# Mutating an antibody Fv against LYR motif-containing protein 4

The largely helical site on LYR motif-containing protein 4 (isoform X3) posed a mixed chemical problem. Aliphatic and aromatic side chains lay beside serines, amides and arginines, so a binder had to cover nonpolar surface while leaving polar groups with partners. No assay was involved: all structures were predicted, and all outcomes were computed from them.

Target sequence: MAASSRAQVLSLYRALLRESKKFSSYNYRTYAIRRIRDVFRENKNASDPKMVQALLDQAKDSLAIIQRQFTFD

Starting Fv: VH: QVQLVQSGAEVKKPGASVKVSCKASGYTLTDYEMHWVRQAPGQGLEWMGRINPKYGTTKYAPRLQDRVTMTRDTSTSTVYMELSSLRSEDTAVYYCARLNPDPFDYWGQGTTVTVSS VL: DVVMTQSPLSLPVTLGQPASISCKSSQSLLFLFGINELNWFQQRPGQSPRRLIYEASKRDSGVPDRFSGSGSGTDFTLKISRVEAEDVGVYYCMQELYNPPTFGQGTRLEIK

The two are predicted to dock like this:
């Protein structure tokens, strides 16, 4: 469980950073990258399964939001 | 103290061009994008475009894309907005603004451009 | 373009009374990690705009705490708990999450 959840968290973190680097606005790109790093740093020691699942759900939702941005652009 | 000081008012005829300047002080120009927003008399705010002064890259409002050009001179900490083929509906106050998705915005004092025959 | 629709467009208010302005966007402004990317600007008569609220609910530095923002997704509200004479002006909601950035039509706040 913990190793699988950690792998999922890292995969989503990397995906979020990769997609955020595609923003054309420098201010918004920097803001997005900073927000992603802060959220994952704040939660790096989370062990409560409900909190970890909440982070995973938020990260998946965030990835979909960023990807939708590029189709709407 | 961050300050954006714009060039003075302009009166133009239809078909002419106008170039408005915005001089930044109190921060490093190349650290932040600069936006241009205009406001016709008695009307709301309309976003015109933005420039990244570090690279000179731009994004323009689709309605204005064919007529607007934004440039910068980093040696004088100045950005420029040029609008060509002026029409009477381009009569407005033109603002430069340093906008961020997080704290602190700064706006120039505005430049009135009047287009009349 | 993302359409930002404000109501009311004209808001006469008695001094000391609350005021409330609605803004609706044609697309969700939900961003990363539950953040809503909605800004509120104030333009006093004869002045340049000034941002009051960012991320739907956070006050910019120096903005009095009588101003508050709320809402999520597509529905947002700016509230002034007790209107003061200096609050006269036009208020705009604005999004820059989607290109092009767009403003609401503005709400003119007046003391009646």
């Amino acid at each position: 469980m913990a190793a699988s959840s950690r792998a999922q968290v890292l995969s989503l973190y990397r995906a979020l950073l990769r997609e955020s680097k595609k923003f054309s606005s420098y201010n918004y790109r920097t803001y997005a990258i900073r927000r992603i790093r802060d959220v994952f740093r704040e939660n790096k020691n989370a062990s409560d399964p409900k909190m970890v699942q909440a982070l995973l759900d938020q990260a998946k939702d965030s990835l979909a939001i960023i990807q939708r941005q590029f189709t709407f652009d | 103290q961050v300050q954006l000081v714009q060039s003075g008012a302009e009166v133009k005829k239809p078909g002419a061009s106008v170039k408005v300047s915005c001089k930044a002080s109190g921060y490093t120009l190349t650290d932040y994008e600069m936006h241009w927003v205009r406001q016709a008399p008695g009307q709301g705010l309309e976003w015109m475009g933005r420039i990244n002064p570090k690279y000179g890259t731009t994004k323009y409002a689709p309605r204005l894309q064919d007529r607007v050009t934004m440039t910068r001179d980093t040696s004088t900490s100045t950005v420029y907005m040029e609008l060509s083929s002026l029409r009477s509906e381009d009569t407005a106050v033109y603002y430069c603004a340093r906008l961020n998705p997080d704290p602190f915005d700064y706006w120039g004092q505005g430049t009135t451009v009047t287009v009349s025959s | 373009d993302v359409v930002m629709t404000q109501s009311p467009l004209s808001l006469p208010v008695t001094l000391g009374q609350p005021a409330s302005i609605s803004c609706k966007s044609s697309q969700s402004l939900l961003f990363l990690f539950g953040i809503n990317e909605l800004n509120w600007f104030q333009q006093r008569p004869g002045q340049s705009p000034r941002r009051l609220i960012y991320e739907a609910s956070k006050r910019d530095s120096g903005v009095p705490d009588r101003f508050s923002g709320s809402g999520s997704g597509t529905d947002f509200t700016l509230k002034i708990s007790r209107v003061e004479a200096e609050d006269v002006g036009v208020y705009y909601c604005m999004q820059e999450l989607y290109n092009p950035p767009t403003f609401g039509q503005g709400t003119r706040l007046e003391i009646k």

Numbering is sequential along each chain, and binder residues are marked heavy-chain or light-chain. Each candidate was compared with the parent sequence, the best design at that point, and its mutations were carried forward only where stated.

## Light-chain F33Y

Carrying F33Y, the binder was predicted to be severely impaired relative to the parent sequence. In CDR-L1, the phenylalanine had packed against target L16, I36, V39, F40 and Q58. The variant could not be placed reliably, but a hydroxyl would plausibly be costly to bury in such nonpolar surroundings.

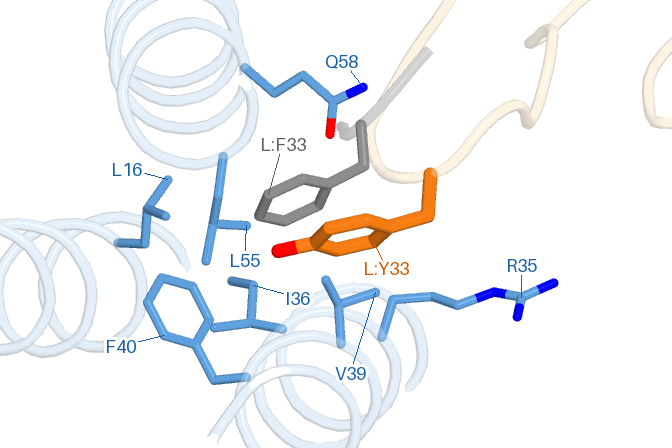
Light-chain F33Y is shown with the old side chain gray, the new one orange and target residues, including L16, I36 and V39, blue. Dashes in these pictures mark polar contacts in a single prediction; the discussion ignores those that don't recur across predictions.

## Heavy-chain D102G/light-chain N99V

When introduced together, these mutations had no clear effect on predicted binding. Glycine gave up a salt bridge to target R34 and packing against target Y31, while valine lost a hydrogen bond to target D73. These polar bonds may have offered little advantage over hydration.

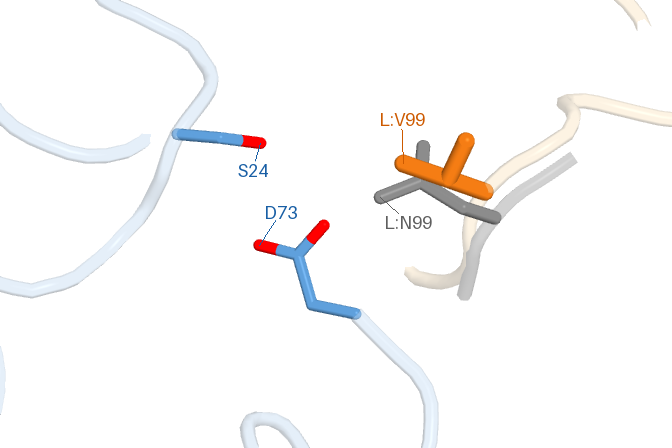
Light-chain N99V is shown with target S24 and D73.

## Heavy-chain E33Y/light-chain F33A

For this variant, modelled binding was far weaker than that of the parent sequence. The glutamate had hydrogen-bonded to target S25 and the backbone of target Y26, and alanine removed the light-chain ring from its hydrophobic neighbours. No dependable complex emerged, and the two effects could not be separated.

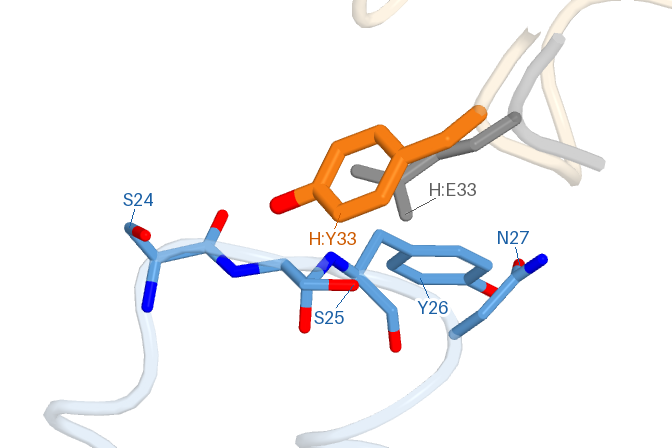
Heavy-chain E33Y is laid onto the parent pose beside target S25, Y26 and N27.

## Heavy-chain E33L/light-chain F33L

Against the parent sequence, the two leucines were predicted to lose heavily. Leucine could reproduce neither the glutamate's side-chain hydrogen bonds nor the phenylalanine's flat face. Either loss could have mattered, and the binding geometry remained uncertain.

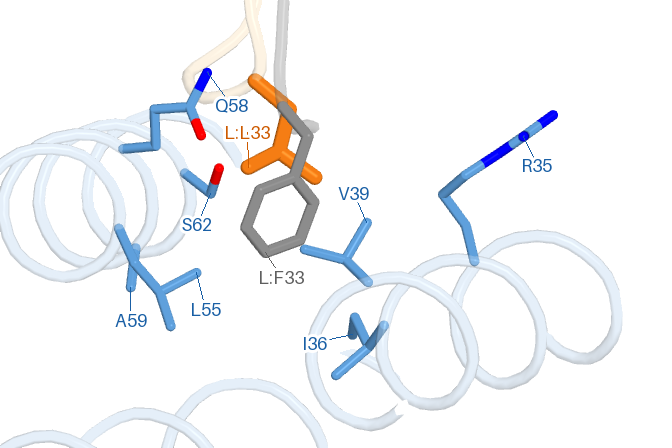
Light-chain F33L is laid onto the parent pose near target I36, V39 and Q58.

## Light-chain L32I

With L32I, the binder improved in predicted binding, and this candidate became the parent sequence. Isoleucine kept the CDR-L1 contacts with target A32, I36, S62 and I66 and added target R35, while light-chain F33 gained packing against target S62. Branching nearer the backbone apparently fitted these helices better.

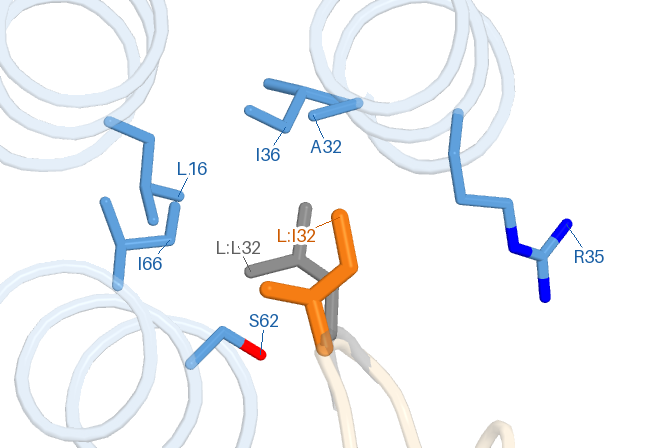
Light-chain L32I is shown among target A32, R35, I36, S62 and I66.

## Light-chain I32L/E37S

Introducing I32L/E37S impaired modelled binding. Leucine relinquished target R35. Serine still hydrogen-bonded to target Y28, but lost the glutamate's bond to target Y31 and its packing against both rings. A new salt bridge between light-chain E55 and target R35 evidently did not compensate.

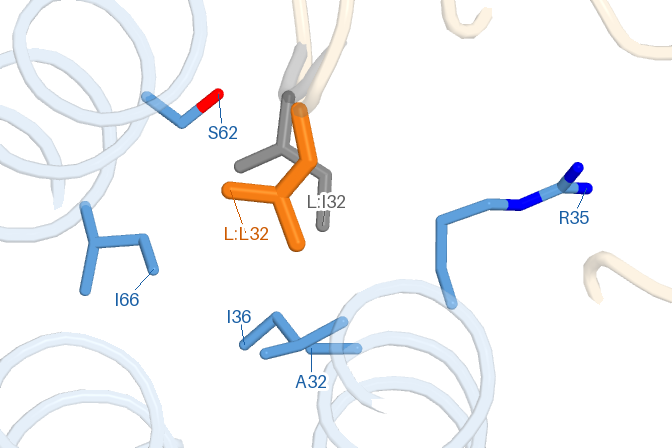
Light-chain I32L is shown with target A32, R35 and I36.

## Light-chain E96Q

The E96Q variant's computed binding was on par with that of the parent sequence. Both side chains rested against target Y28, suggesting that this CDR-L3 contact did not depend on charge.

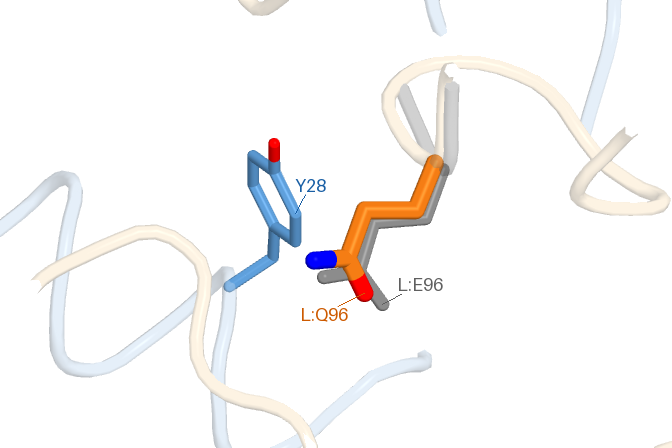
Light-chain E96Q is shown beside target Y28.

## Heavy-chain Y32E/P103E

Against the parent sequence, Y32E/P103E won on predicted binding, and both mutations were retained. In CDR-H1, the tyrosine had only grazed target N27, whereas glutamate hydrogen-bonded to it, and heavy-chain N100 lost its own bond there. Heavy-chain position 103 made no lasting target contact before or after. A carboxylate suits an amide partner, but neither mutation could be credited alone.

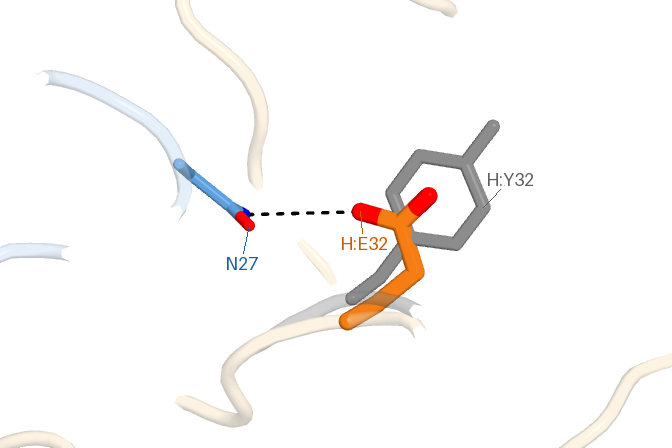
Heavy-chain Y32E is shown beside target N27.

## Light-chain F33W

Carrying F33W, the binder was expected to bind less well. Tryptophan gained contact with target F40 and a hydrogen bond to target Q58 but lost target I36, and light-chain I32 lost target A32. The larger ring seemed to be accommodated at the expense of neighbouring packing.

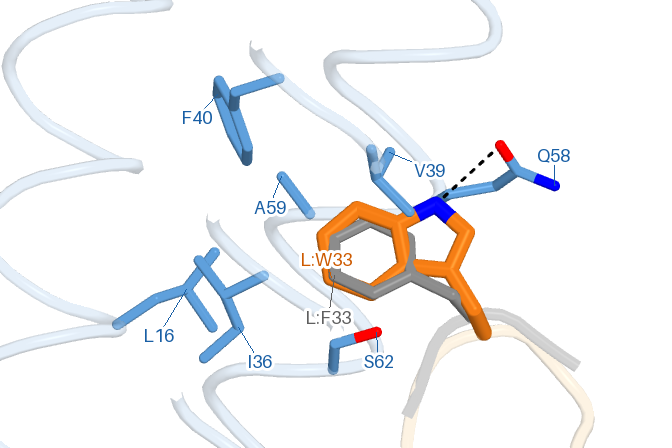
Light-chain F33W is shown among target L16, I36, F40 and Q58.

## Heavy-chain P101I

When placed in CDR-H3, P101I left predicted binding essentially unchanged. Isoleucine covered target N27, Y28 and Y31 as proline had, so either nonpolar side chain appeared adequate. A hydrogen bond to target N27 passed from heavy-chain E32 to heavy-chain N100.

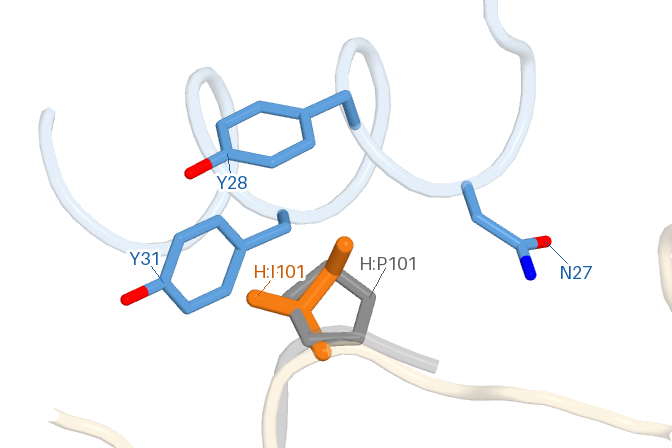
Heavy-chain P101I is shown with target N27, Y28 and Y31.

## Light-chain F31M

For the F31M variant, computed binding was much weaker. The phenylalanine had touched target F23, Y28, Y31 and A32, whereas methionine reached only the tyrosines. Light-chain I32, F33 and E37 also lost interactions, suggesting that the rigid ring had helped seat CDR-L1 as a whole.

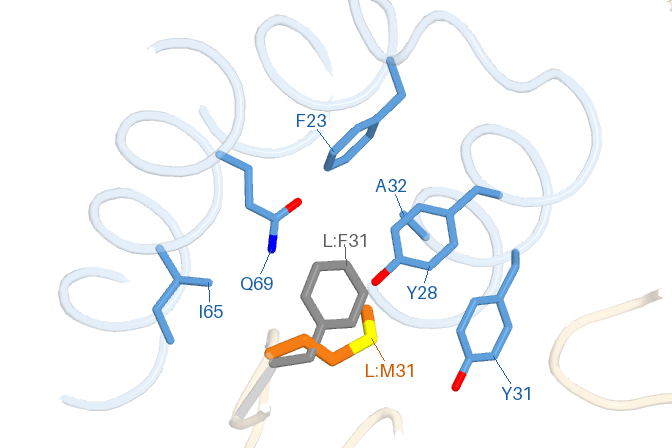
Light-chain F31M is shown among target F23, Y28, Y31 and A32.

## Heavy-chain N52D/light-chain E37S

Against the parent sequence, this pair was predicted to tie. Heavy-chain position 52 only brushed target Y26 in either form. Serine again kept just the hydrogen bond to target Y28, and heavy-chain E32 and E33 lost bonds to target N27. The contacts did not explain why these losses were tolerated.

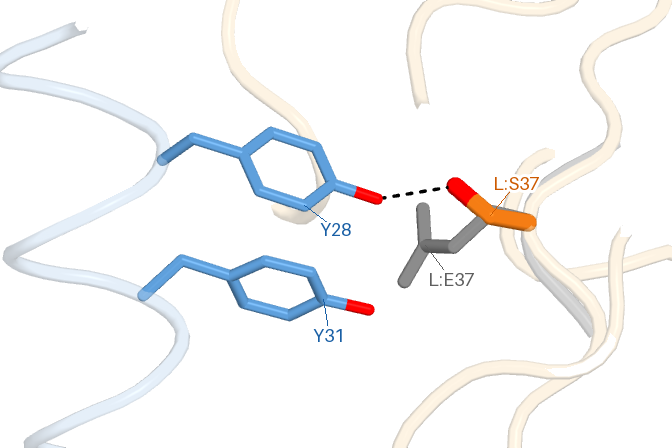
Light-chain E37S is shown with target Y28 and Y31.

## Light-chain I32Y

With I32Y, the binder was greatly impaired in modelled binding. Tyrosine reached target L16 and hydrogen-bonded to target S20, but left target A32 and R35, while light-chain F33 lost packing against target S62. The long aromatic side chain probably fitted poorly where a compact one had sat.

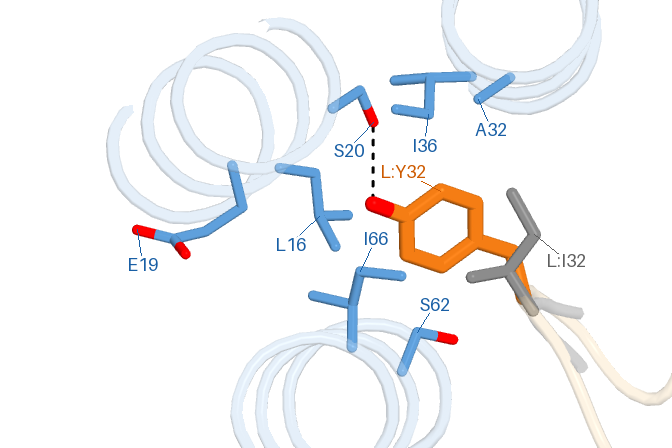
Light-chain I32Y is shown with target L16, S20, A32 and I36.

## Light-chain I32L

When introduced alone, the reversion I32L weakened predicted binding. Contact with target R35 disappeared again, and light-chain F33 no longer packed against target L16, A59 or S62. Isoleucine thus appeared to help position its neighbour, and its removal may have accounted for the earlier I32L/E37S result.

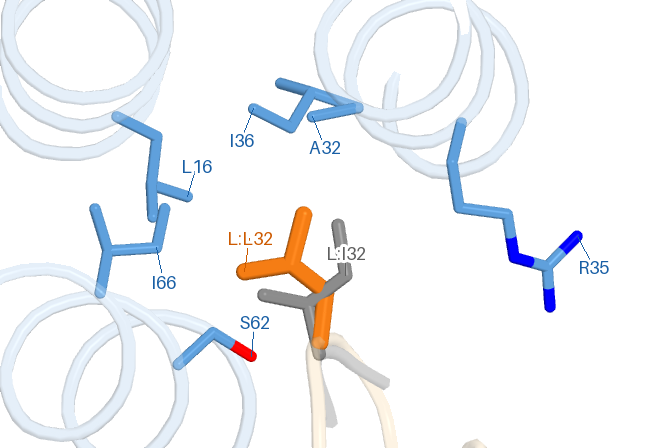
Light-chain I32L is shown among target L16, R35, I36 and S62.

## Light-chain L97R

The L97R variant's expected binding was weaker than that of the parent sequence. In CDR-L3, arginine exchanged leucine's packing against target Y28 and Q69 for a hydrogen bond to the latter. Light-chain E37 also lost its bond to target Y28, and light-chain Y98 its contact with target Q69. A long, charged group seemed a poor substitute for nonpolar cover.

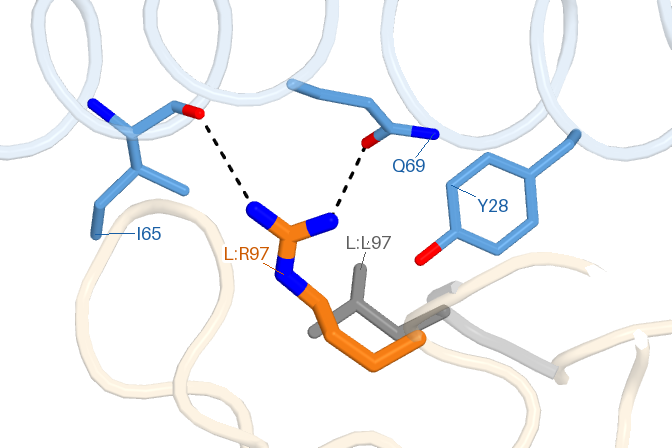
Light-chain L97R is shown with target Y28, I65 and Q69.

## Light-chain N36Y

Against the parent sequence, N36Y roughly tied on computed binding. Neither asparagine nor tyrosine engaged the target consistently, which probably explained why this CDR-L1 position accepted the extra bulk.

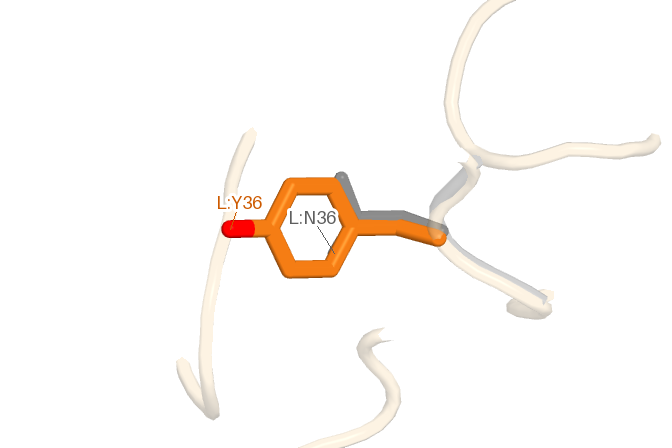
Light-chain N36Y is shown with no target residue near enough to draw.

## Heavy-chain R50P/light-chain I32H

Carrying both mutations, the binder was predicted to bind far more weakly. The arginine had hydrogen-bonded to target S24 and lain against target S25, and the isoleucine had occupied a largely nonpolar patch. Proline may have distorted CDR-H2, or histidine may have been too polar, but no trustworthy structure was obtained to distinguish these explanations.

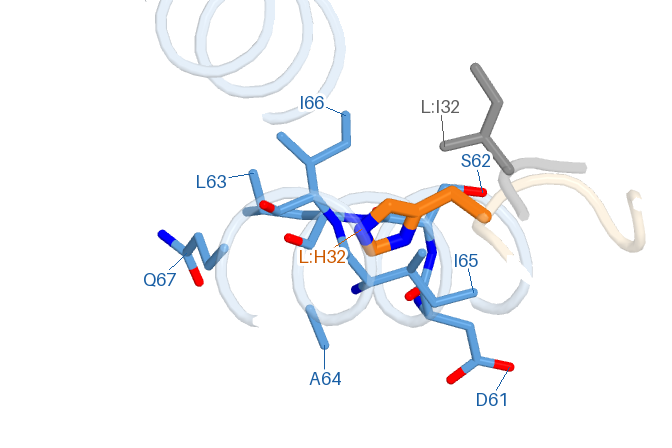
Light-chain I32H is laid onto the parent pose near target S62, I65 and I66.

## Light-chain L32I with heavy-chain Y32E/P103E

The best design combined these three mutations. Its predicted binding was far better than that of the starting Fv, although the interface was modelled with only moderate confidence.

Final Fv: VH: QVQLVQSGAEVKKPGASVKVSCKASGYTLTDEEMHWVRQAPGQGLEWMGRINPKYGTTKYAPRLQDRVTMTRDTSTSTVYMELSSLRSEDTAVYYCARLNPDEFDYWGQGTTVTVSS VL: DVVMTQSPLSLPVTLGQPASISCKSSQSLLFIFGINELNWFQQRPGQSPRRLIYEASKRDSGVPDRFSGSGSGTDFTLKISRVEAEDVGVYYCMQELYNPPTFGQGTRLEIK

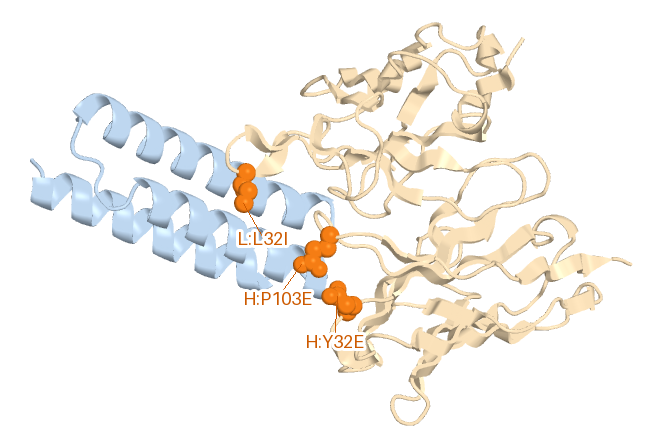
The final complex is shown with the target pale blue, the binder pale orange and the mutated side chains as orange spheres.

## What the target asked of a binder

The predictions favored a closely fitted hydrophobic stretch in CDR-L1: light-chain F31 against the target's aromatic cluster, β-branched light-chain I32 between the helices, and light-chain F33 against target L16, I36 and V39. Around this core, they favored nonpolar light-chain L97 beside target Y28, and the heavy-chain E32/E103 pair, of which only the first bonded to target N27. Heavy-chain E33 and R50 supplied polar partners for target S24 to N27, though neither was tested alone.

Light-chain positions 36 and 96 and heavy-chain position 101 tolerated the substitutions tried. The changes to avoid were a flexible replacement for light-chain F31, a bulky ring at light-chain position 32, a larger or hydroxylated ring at light-chain position 33, and arginine at light-chain position 97. In these models, a new hydrogen bond did not repay disturbed packing in and around the hydrophobic core.